# Substitutions in a nanobody against SulA

The target is the cell division inhibitor SulA from Simiduia: MNIAAHTHNQPLARKAPAVERCRSTRLTELVVPNAEQHTLLLPMLQYLSNQHKDRWVTIISDKAVSQRWLKEQGVNVNTIRVIQAQHVNDALWMTWEAVANGTSHTVIAELGVQTQTVIRELEQAADEGDCRVVLVRSR

The starting nanobody, numbered sequentially like the target: QVQLVESGGGLVQAGGSLRLSCAASGFISSIRVAAWYRQAPGKEREWVAAIRFSGGTTKYADSVKGRFTISRDNAKNTVYLQMNSLKPEDTAVYYCYVLADNSYWGQGTQVTVSA

Predicted starting complex, target first:
Amino acid sequence: MNIAAHTHNQPLARKAPAVERCRSTRLTELVVPNAEQHTLLLPMLQYLSNQHKDRWVTIISDKAVSQRWLKEQGVNVNTIRVIQAQHVNDALWMTWEAVANGTSHTVIAELGVQTQTVIRELEQAADEGDCRVVLVRSR
Amino acid sequence: QVQLVESGGGLVQAGGSLRLSCAASGFISSIRVAAWYRQAPGKEREWVAAIRFSGGTTKYADSVKGRFTISRDNAKNTVYLQMNSLKPEDTAVYYCYVLADNSYWGQGTQVTVSA
Repeated sequence: MNIAAHTHNQPLARKAPAVERCRSTRLTELVVPNAEQHTLLLPMLQYLSNQHKDRWVTIISDKAVSQRWLKEQGVNVNTIRVIQAQHVNDALWMTWEAVANGTSHTVIAELGVQTQTVIRELEQAADEGDCRVVLVRSR
Repeated sequence: QVQLVESGGGLVQAGGSLRLSCAASGFISSIRVAAWYRQAPGKEREWVAAIRFSGGTTKYADSVKGRFTISRDNAKNTVYLQMNSLKPEDTAVYYCYVLADNSYWGQGTQVTVSA
């Protein structure tokens, strides 16, 4: 009799494995297997959008993100800001500025694979802005 | 309609100095980040320096640390790159990049450092 074998797609069961990587106090890197990753990130967005209503959750991506769909899924879109970058180069600088400027409590950004130097620079910016950074990429 | 205009490039001997300027023509909303990139013949464009307009935090590529200084003048919407102790490997076209609500690129200015 094995009850654990019946819950293989629970989002809560996946957050522990993602933290074994270059984790710092302010920066987490999540490697998610599919380009359609919203179902894996949705519980996080639901939680974060209701935590600090005086600052943004900022999403930076080169992909369109439907705020209407997020609202239908229970995300508080009044605390979510989506910035769509045309190029990955813009996304990096948008992330650096958004993390550092104190207007977001969390920045979720798709930047692809980044060097340790970039990671350290973002950690320094996160300390300056009192911000948490979640970098999301697919394999 | 916004255009970025670089100036200050030219020919200089190794060990010399140049100061590049990049000015926005027309209206730009609040600039968030400015940067300089360069591209040598046959090479990919590479980042050189960046400045965050809020707070003035700067960062530099390892190849130019201690020799180059990026700065800005918020009132003039102008970005500068002071280049000292120039080396022949600094020879490239230098491009200004500005991020505000949109991103903008200049057309580039040639810097040539002769031995």

All structures and binding effects here come from computational prediction, and none from laboratory measurement.

## CDR2 and its partners

The first step combines R52P, T57I, Y97F and L99V. The binder's R52 touches target W96, E97 and A100 and pairs with E128, while T57 rests on W96. Its Y97 and L99 both meet target W93, with Y97 also hydrogen-bonding to D90 and L99 touching M94. Does this set make the binder less effective?

Yes, far less by prediction, so the starting design remains the baseline. No reliable pose emerges. Losing both a charge pair and a hydrogen-bonding hydroxyl could be responsible, but the four effects cannot be separated.

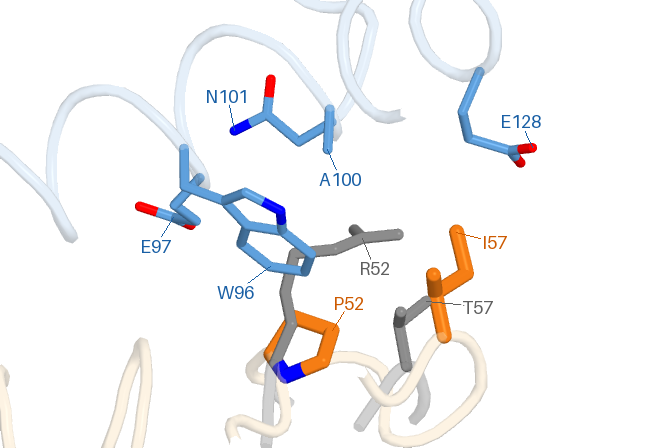
R52P and T57I near target W96, E97, A100 and E128, with old side chains gray, new ones orange and target residues blue. Dashes in these pictures mark polar contacts in a single prediction; the text follows the consensus of the predictions, so the two can differ.

Now take T57S alone, at the threonine resting on target W96. Is it positive, negative or null for affinity?

Positive, the model predicts, and it becomes the baseline. The serine only grazes target W96 and E128, while binder D62 gains a hydrogen bond to target T117. Dropping a methyl group may let the surrounding surface settle more comfortably.

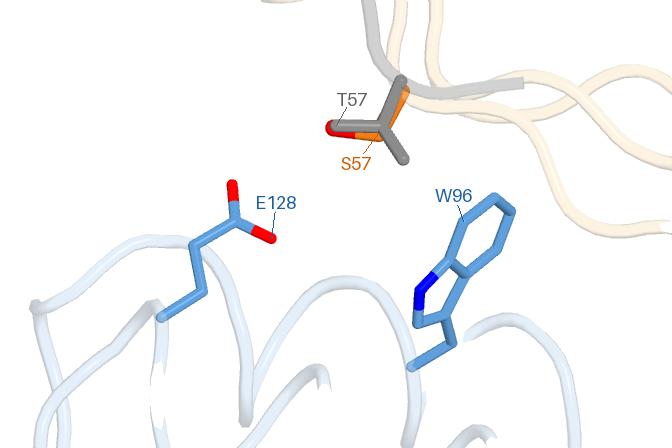
T57S beside target W96 and E128.

Binder K59 lies against target W96 and E121 and forms a salt bridge with the latter. True or false: K59S would favor binding?

True, as computed, and the baseline now carries both serines. S59 keeps both partners and hydrogen-bonds to E121. Elsewhere, binder R32 gains a salt bridge to target E97, R52 touches that same glutamate, and Y37 hydrogen-bonds to target N89. A short polar side chain probably satisfies E121 while leaving more room than lysine.

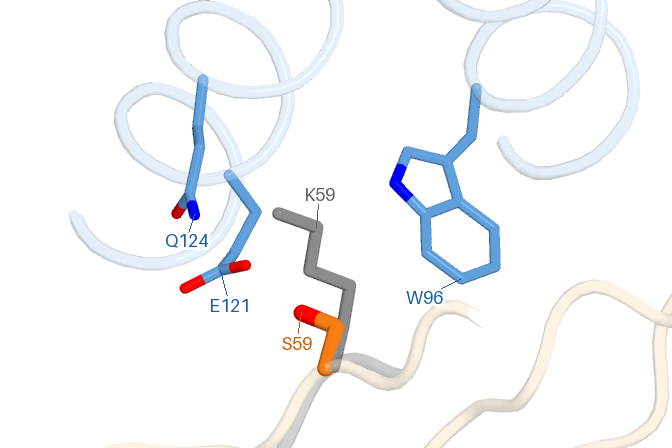
K59S with target W96, E121 and Q124.

## Around CDR1 and the tryptophans

Binder A35 sits against target W93. If we introduce A35V, does binding go down?

No, predicted binding holds about steady, and the baseline stays. Valine meets the same tryptophan, so the extra bulk apparently fits without adding much.

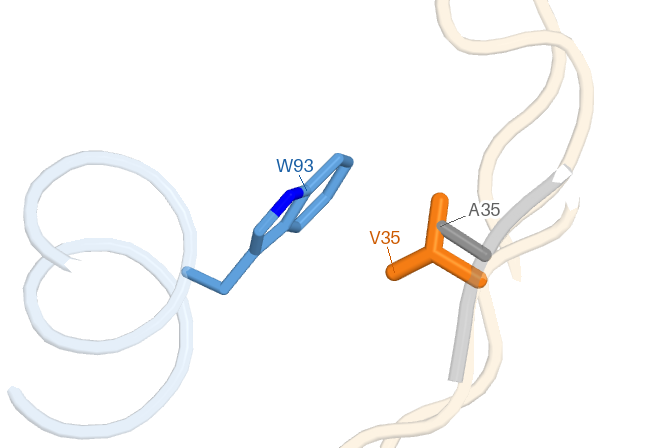
A35V next to target W93.

Binder S30 has no lasting contact with the target. Would S30D count as affinity maturation?

No, modelled affinity stays roughly flat, and serine is kept. The aspartate finds no steady partner either, which likely explains the indifference. The salt bridge to target E97 passes from binder R32 to R52.

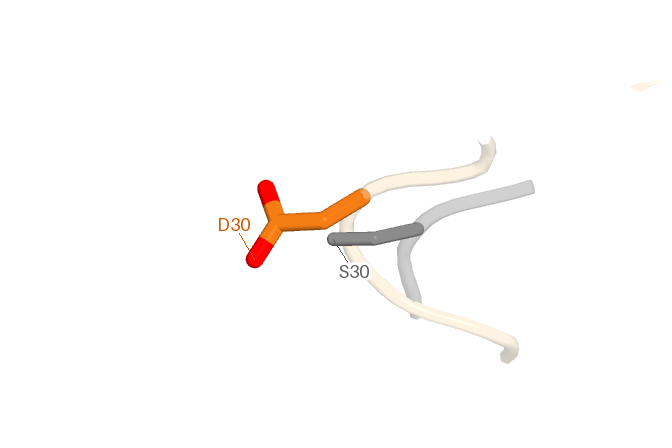
S30D, with no target residue close enough to be drawn.

Binder V33 touches target W93 and W96. What would you expect V33I to do to binding strength, if anything?

Probably almost nothing, says the prediction, so the baseline is unchanged. Isoleucine reaches the same two rings, while binder R52 loses its close contact with target E97. Either branched hydrophobic residue seems to suit this spot.

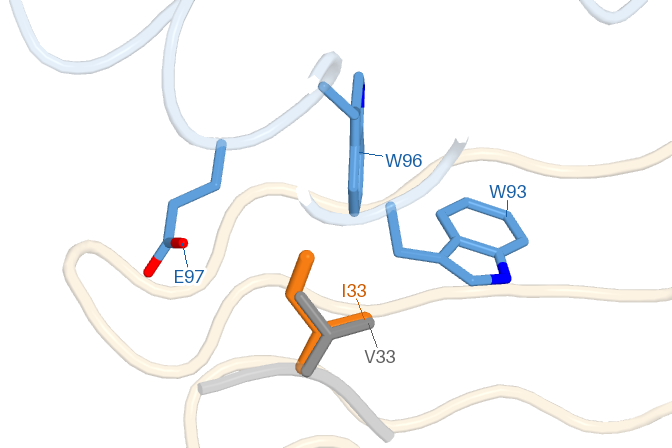
V33I among target W93, W96 and E97.

In CDR3, binder Y97 lies against target W93 and hydrogen-bonds to D90. Does Y97M make the binder less effective?

Yes, it is predicted to be less effective, and tyrosine stays. Methionine still touches W93, but the bond to D90 disappears, as do binder R32's contacts with target E97. The position probably needs both parts of tyrosine: a ring for the tryptophan and a hydroxyl for the carboxylate.

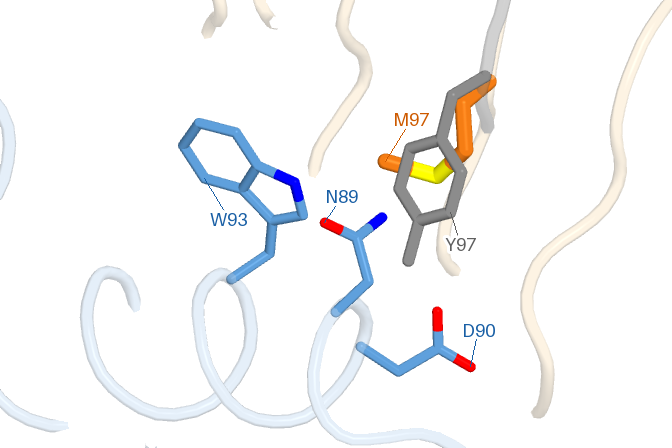
Y97M near target N89, D90 and W93.

The next step joins R32E, V33M, S59K and A100E. Binder R32 pairs with target E97, V33 touches W93 and W96, and S59 meets W96 and bonds to E121; the binder's A100 has no steady partner. Is the set positive, negative or null for affinity?

Strongly negative in the model, and it is dropped. With no trustworthy pose, the cause is uncertain. R32E would place an acid beside target E97, and S59K reverses an earlier gain.

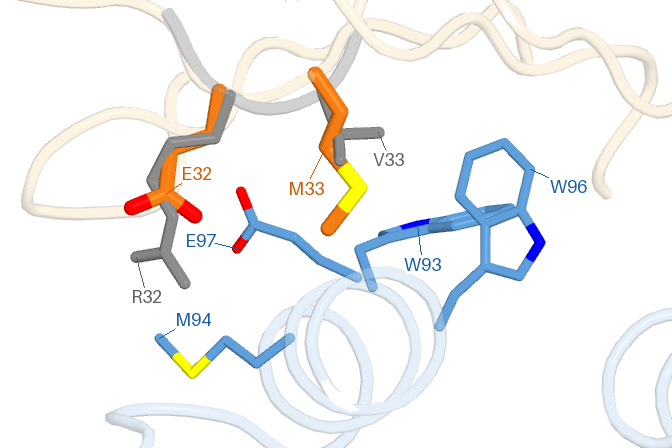
R32E and V33M, overlaid on the baseline pose, near target W93, M94, W96 and E97.

Consider I28T, V33I, A35V and N102D together. Binder I28 has no steady contact, V33 touches both target tryptophans, A35 touches W93, and N102 just brushes target Q86. True or false: this combination would favor binding?

True, by prediction, and all four enter the baseline. T28 has no steady partner, I33 adds target E97 to its contacts, and V35 stays on W93. D102 hydrogen-bonds to target H87, despite sitting near the like-charged D90. Binder Y37 trades its hydrogen bond to target N89 for close packing, and W105 joins it there. V33I and A35V each changed little alone, so the gain may come from the new H87 bond or from combined effects; no variant settles this.

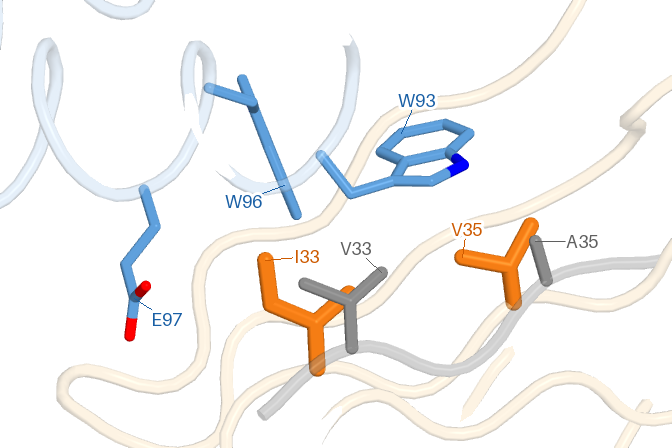
V33I and A35V against target W93, W96 and E97.

## The acidic residues and the aromatic patch

Binder Y97 still touches target W93 and bonds to D90. If we introduce Y97E, does binding go down?

Yes, computed binding drops sharply, and the baseline stands. The model finds no convincing pose. Glutamate removes the ring and would bring negative charge toward D90, which may be why it fares worse than neutral methionine did.

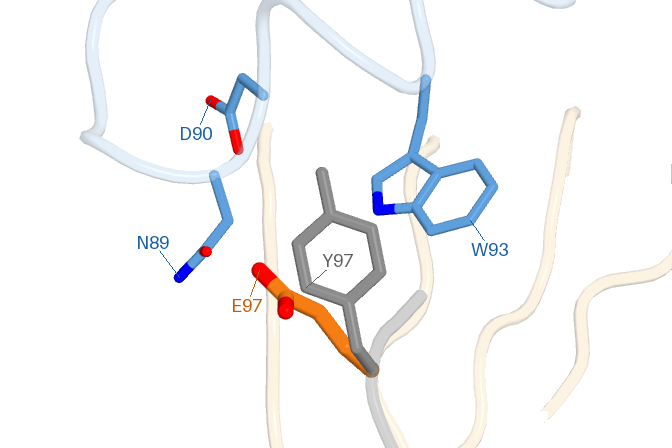
Y97E, overlaid on the baseline pose, near target N89, D90 and W93.

Binder R32 lies along target E97 and forms a salt bridge with it. Would R32K be an affinity-maturing change?

No, predicted affinity is about level, and arginine remains. Lysine touches E97 without the bridge, while binder R52 switches from packing against that glutamate to bridging it. The second arginine may compensate.

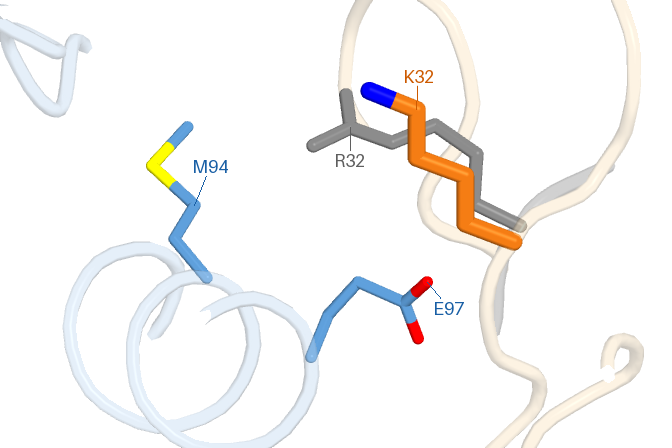
R32K beside target M94 and E97.

This step combines A50L, I51V, S59I and Y97M. Binder A50 touches target W93 and W96, and I51 grazes W96. S59 meets W96 and bonds to E121, while Y97 meets W93 and bonds to D90. What would you expect for binding strength?

The prediction is weaker binding, so none is kept. The pose shifts. L50 additionally reaches target L92, V51 still grazes W96, and I59 and M97 keep their packing but lose their hydrogen bonds. Binder I33 and W47 leave target W93, with W47 moving to L92. Binder Y37 swaps target N89 for a bond to D90, and R45 gains a backbone hydrogen bond with N89. Leucine's bulk may displace the binder, although Y97M was already unfavorable alone.

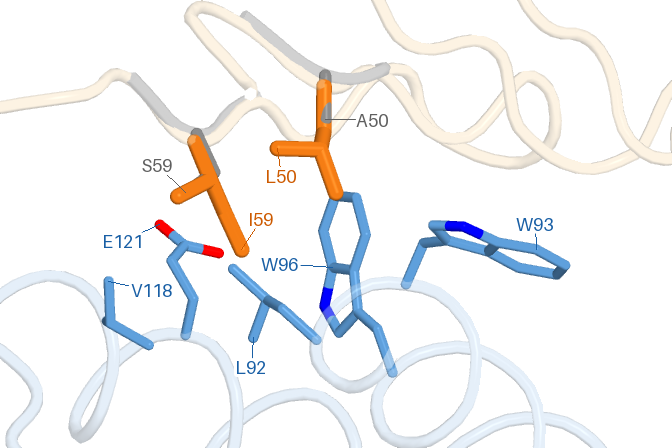
S59I and A50L, with the old binder overlaid on the new pose, near target L92, W93, W96 and E121.

Next come A50G, R52G, S59D and Y97D. Binder A50 touches both target tryptophans, and R52 spans W96, E97 and A100 while pairing with E128. S59 and Y97 each touch a tryptophan and bond to target E121 and D90, respectively. Does this set make the binder less effective?

Yes, far less according to the model, and it is discarded. No dependable pose is found. The glycines remove contact surface and both aspartates would face target acids, so several causes are plausible.

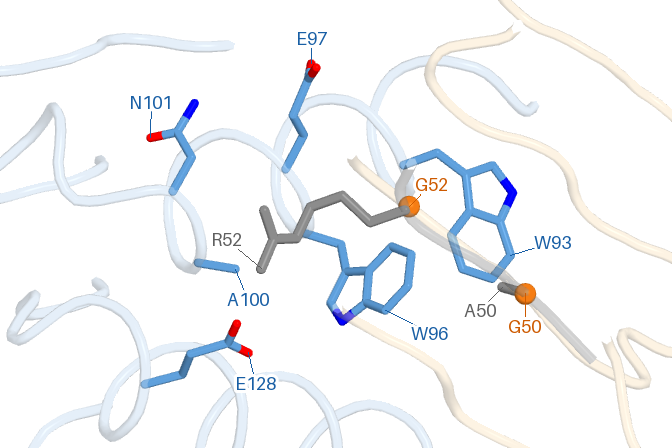
R52G and A50G, overlaid on the baseline pose, near target W93, W96, E97 and E128.

Binder L99 rests on target W93 and M94. Is L99Y positive, negative or null for affinity?

Negative, as modelled, so leucine stays. Tyrosine keeps M94 but loses W93, and binder R52 takes over the salt bridge to target E97 from R32. That handover also accompanied S30D with little effect, making the lost tryptophan contact the likelier cause.

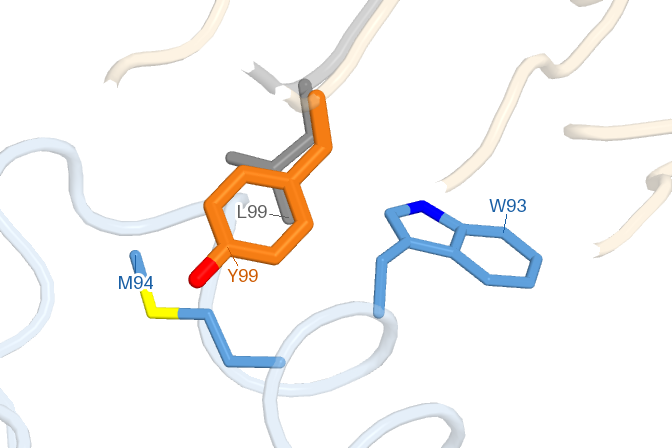
L99Y next to target W93 and M94.

## CDR2 and the wider binding face

Binder I51 only brushes target W96. True or false: I51Y would favor binding?

False; predicted binding is essentially unaffected, and the baseline holds. Tyrosine makes the same marginal contact, suggesting that this side chain contributes little to the interface.

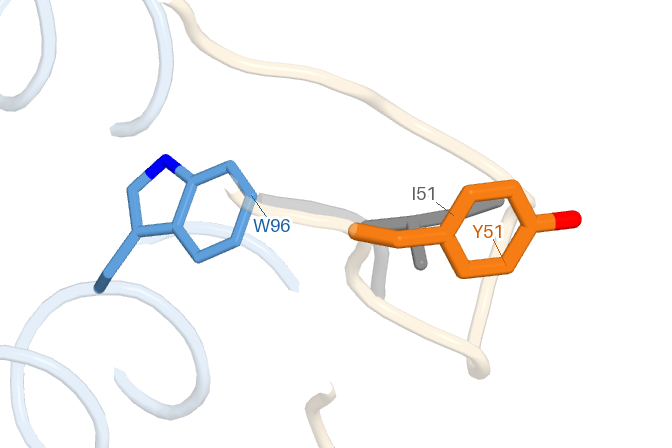
I51Y near target W96.

Take R32Y, V35Y, S59D and Y97K together. Binder R32 pairs with target E97, V35 touches W93, S59 meets W96 and bonds to E121, and Y97 meets W93 and bonds to D90. If we introduce all four, does binding go down?

Yes, it falls steeply in the prediction, and the set is rejected. The binder adopts a different pose. Y32 touches target N89 and L92 and bonds to the backbone of N89 and W93, while Y35 meets W96 and bonds to E121. K97 pairs with target E121 and bonds to Q124, and D59 lands against the like-charged target E97. These contacts apparently cannot replace the original arrangement, though no single substitution can be blamed.

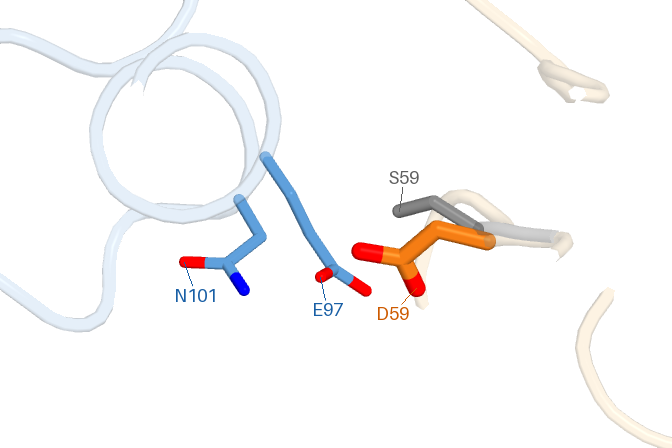
S59D, with the old binder overlaid on the new pose, near target E97 and N101.

Binder I51 remains in light contact with target W96. Would I51L count as affinity maturation?

No, computed affinity hardly moves, and isoleucine is retained. Leucine also just skims W96, consistent with a tolerant position.

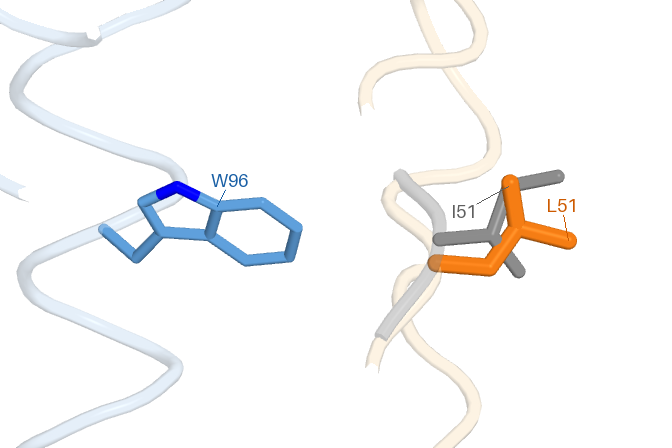
I51L near target W96.

## What SulA wants from a binder

The best design carries I28T, V33I, A35V, T57S, K59S and N102D. It is predicted to bind far better than the start, with a confidently modelled interface.

Its sequence is: QVQLVESGGGLVQAGGSLRLSCAASGFTSSIRIAVWYRQAPGKEREWVAAIRFSGGSTSYADSVKGRFTISRDNAKNTVYLQMNSLKPEDTAVYYCYVLADDSYWGQGTQVTVSA

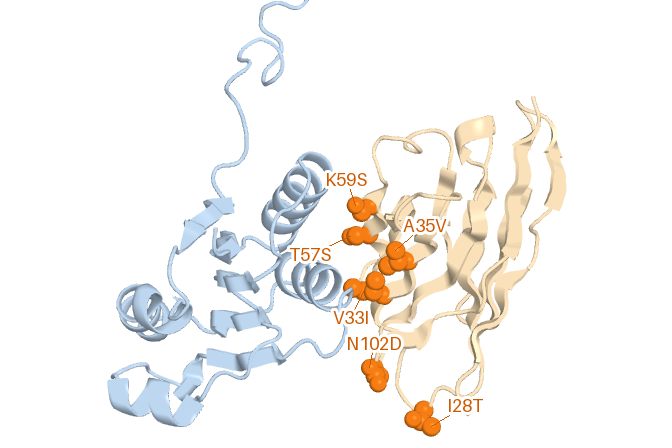
The whole final complex, with the target pale blue, the binder pale orange and side chains that differ from the start as orange spheres.

The predictions favor hydrophobic cover for the target's helical W93 and W96, supplied by binder I33, V35, W47, A50 and L99. Binder Y97 matters especially, with its ring on W93 and its hydroxyl bonded to D90.

Around this core, they favor partners for the target's acids: positive side chains at binder 32 and 52 for E97 and E128, and small serines at 57 and 59, which in the final model bond to E128 and E121. At the edges, binder D62 engages target T117 and R120, K65 pairs with E121, D102 bonds to H87, and S103 bonds to D90.

Binder positions 30 and 51 tolerate the substitutions tried. The predictions argue against methionine or glutamate at 97 and tyrosine at 99. On weaker evidence from combined substitutions, they also discourage acids at 32 or 59, bulk at 50, and removing R52.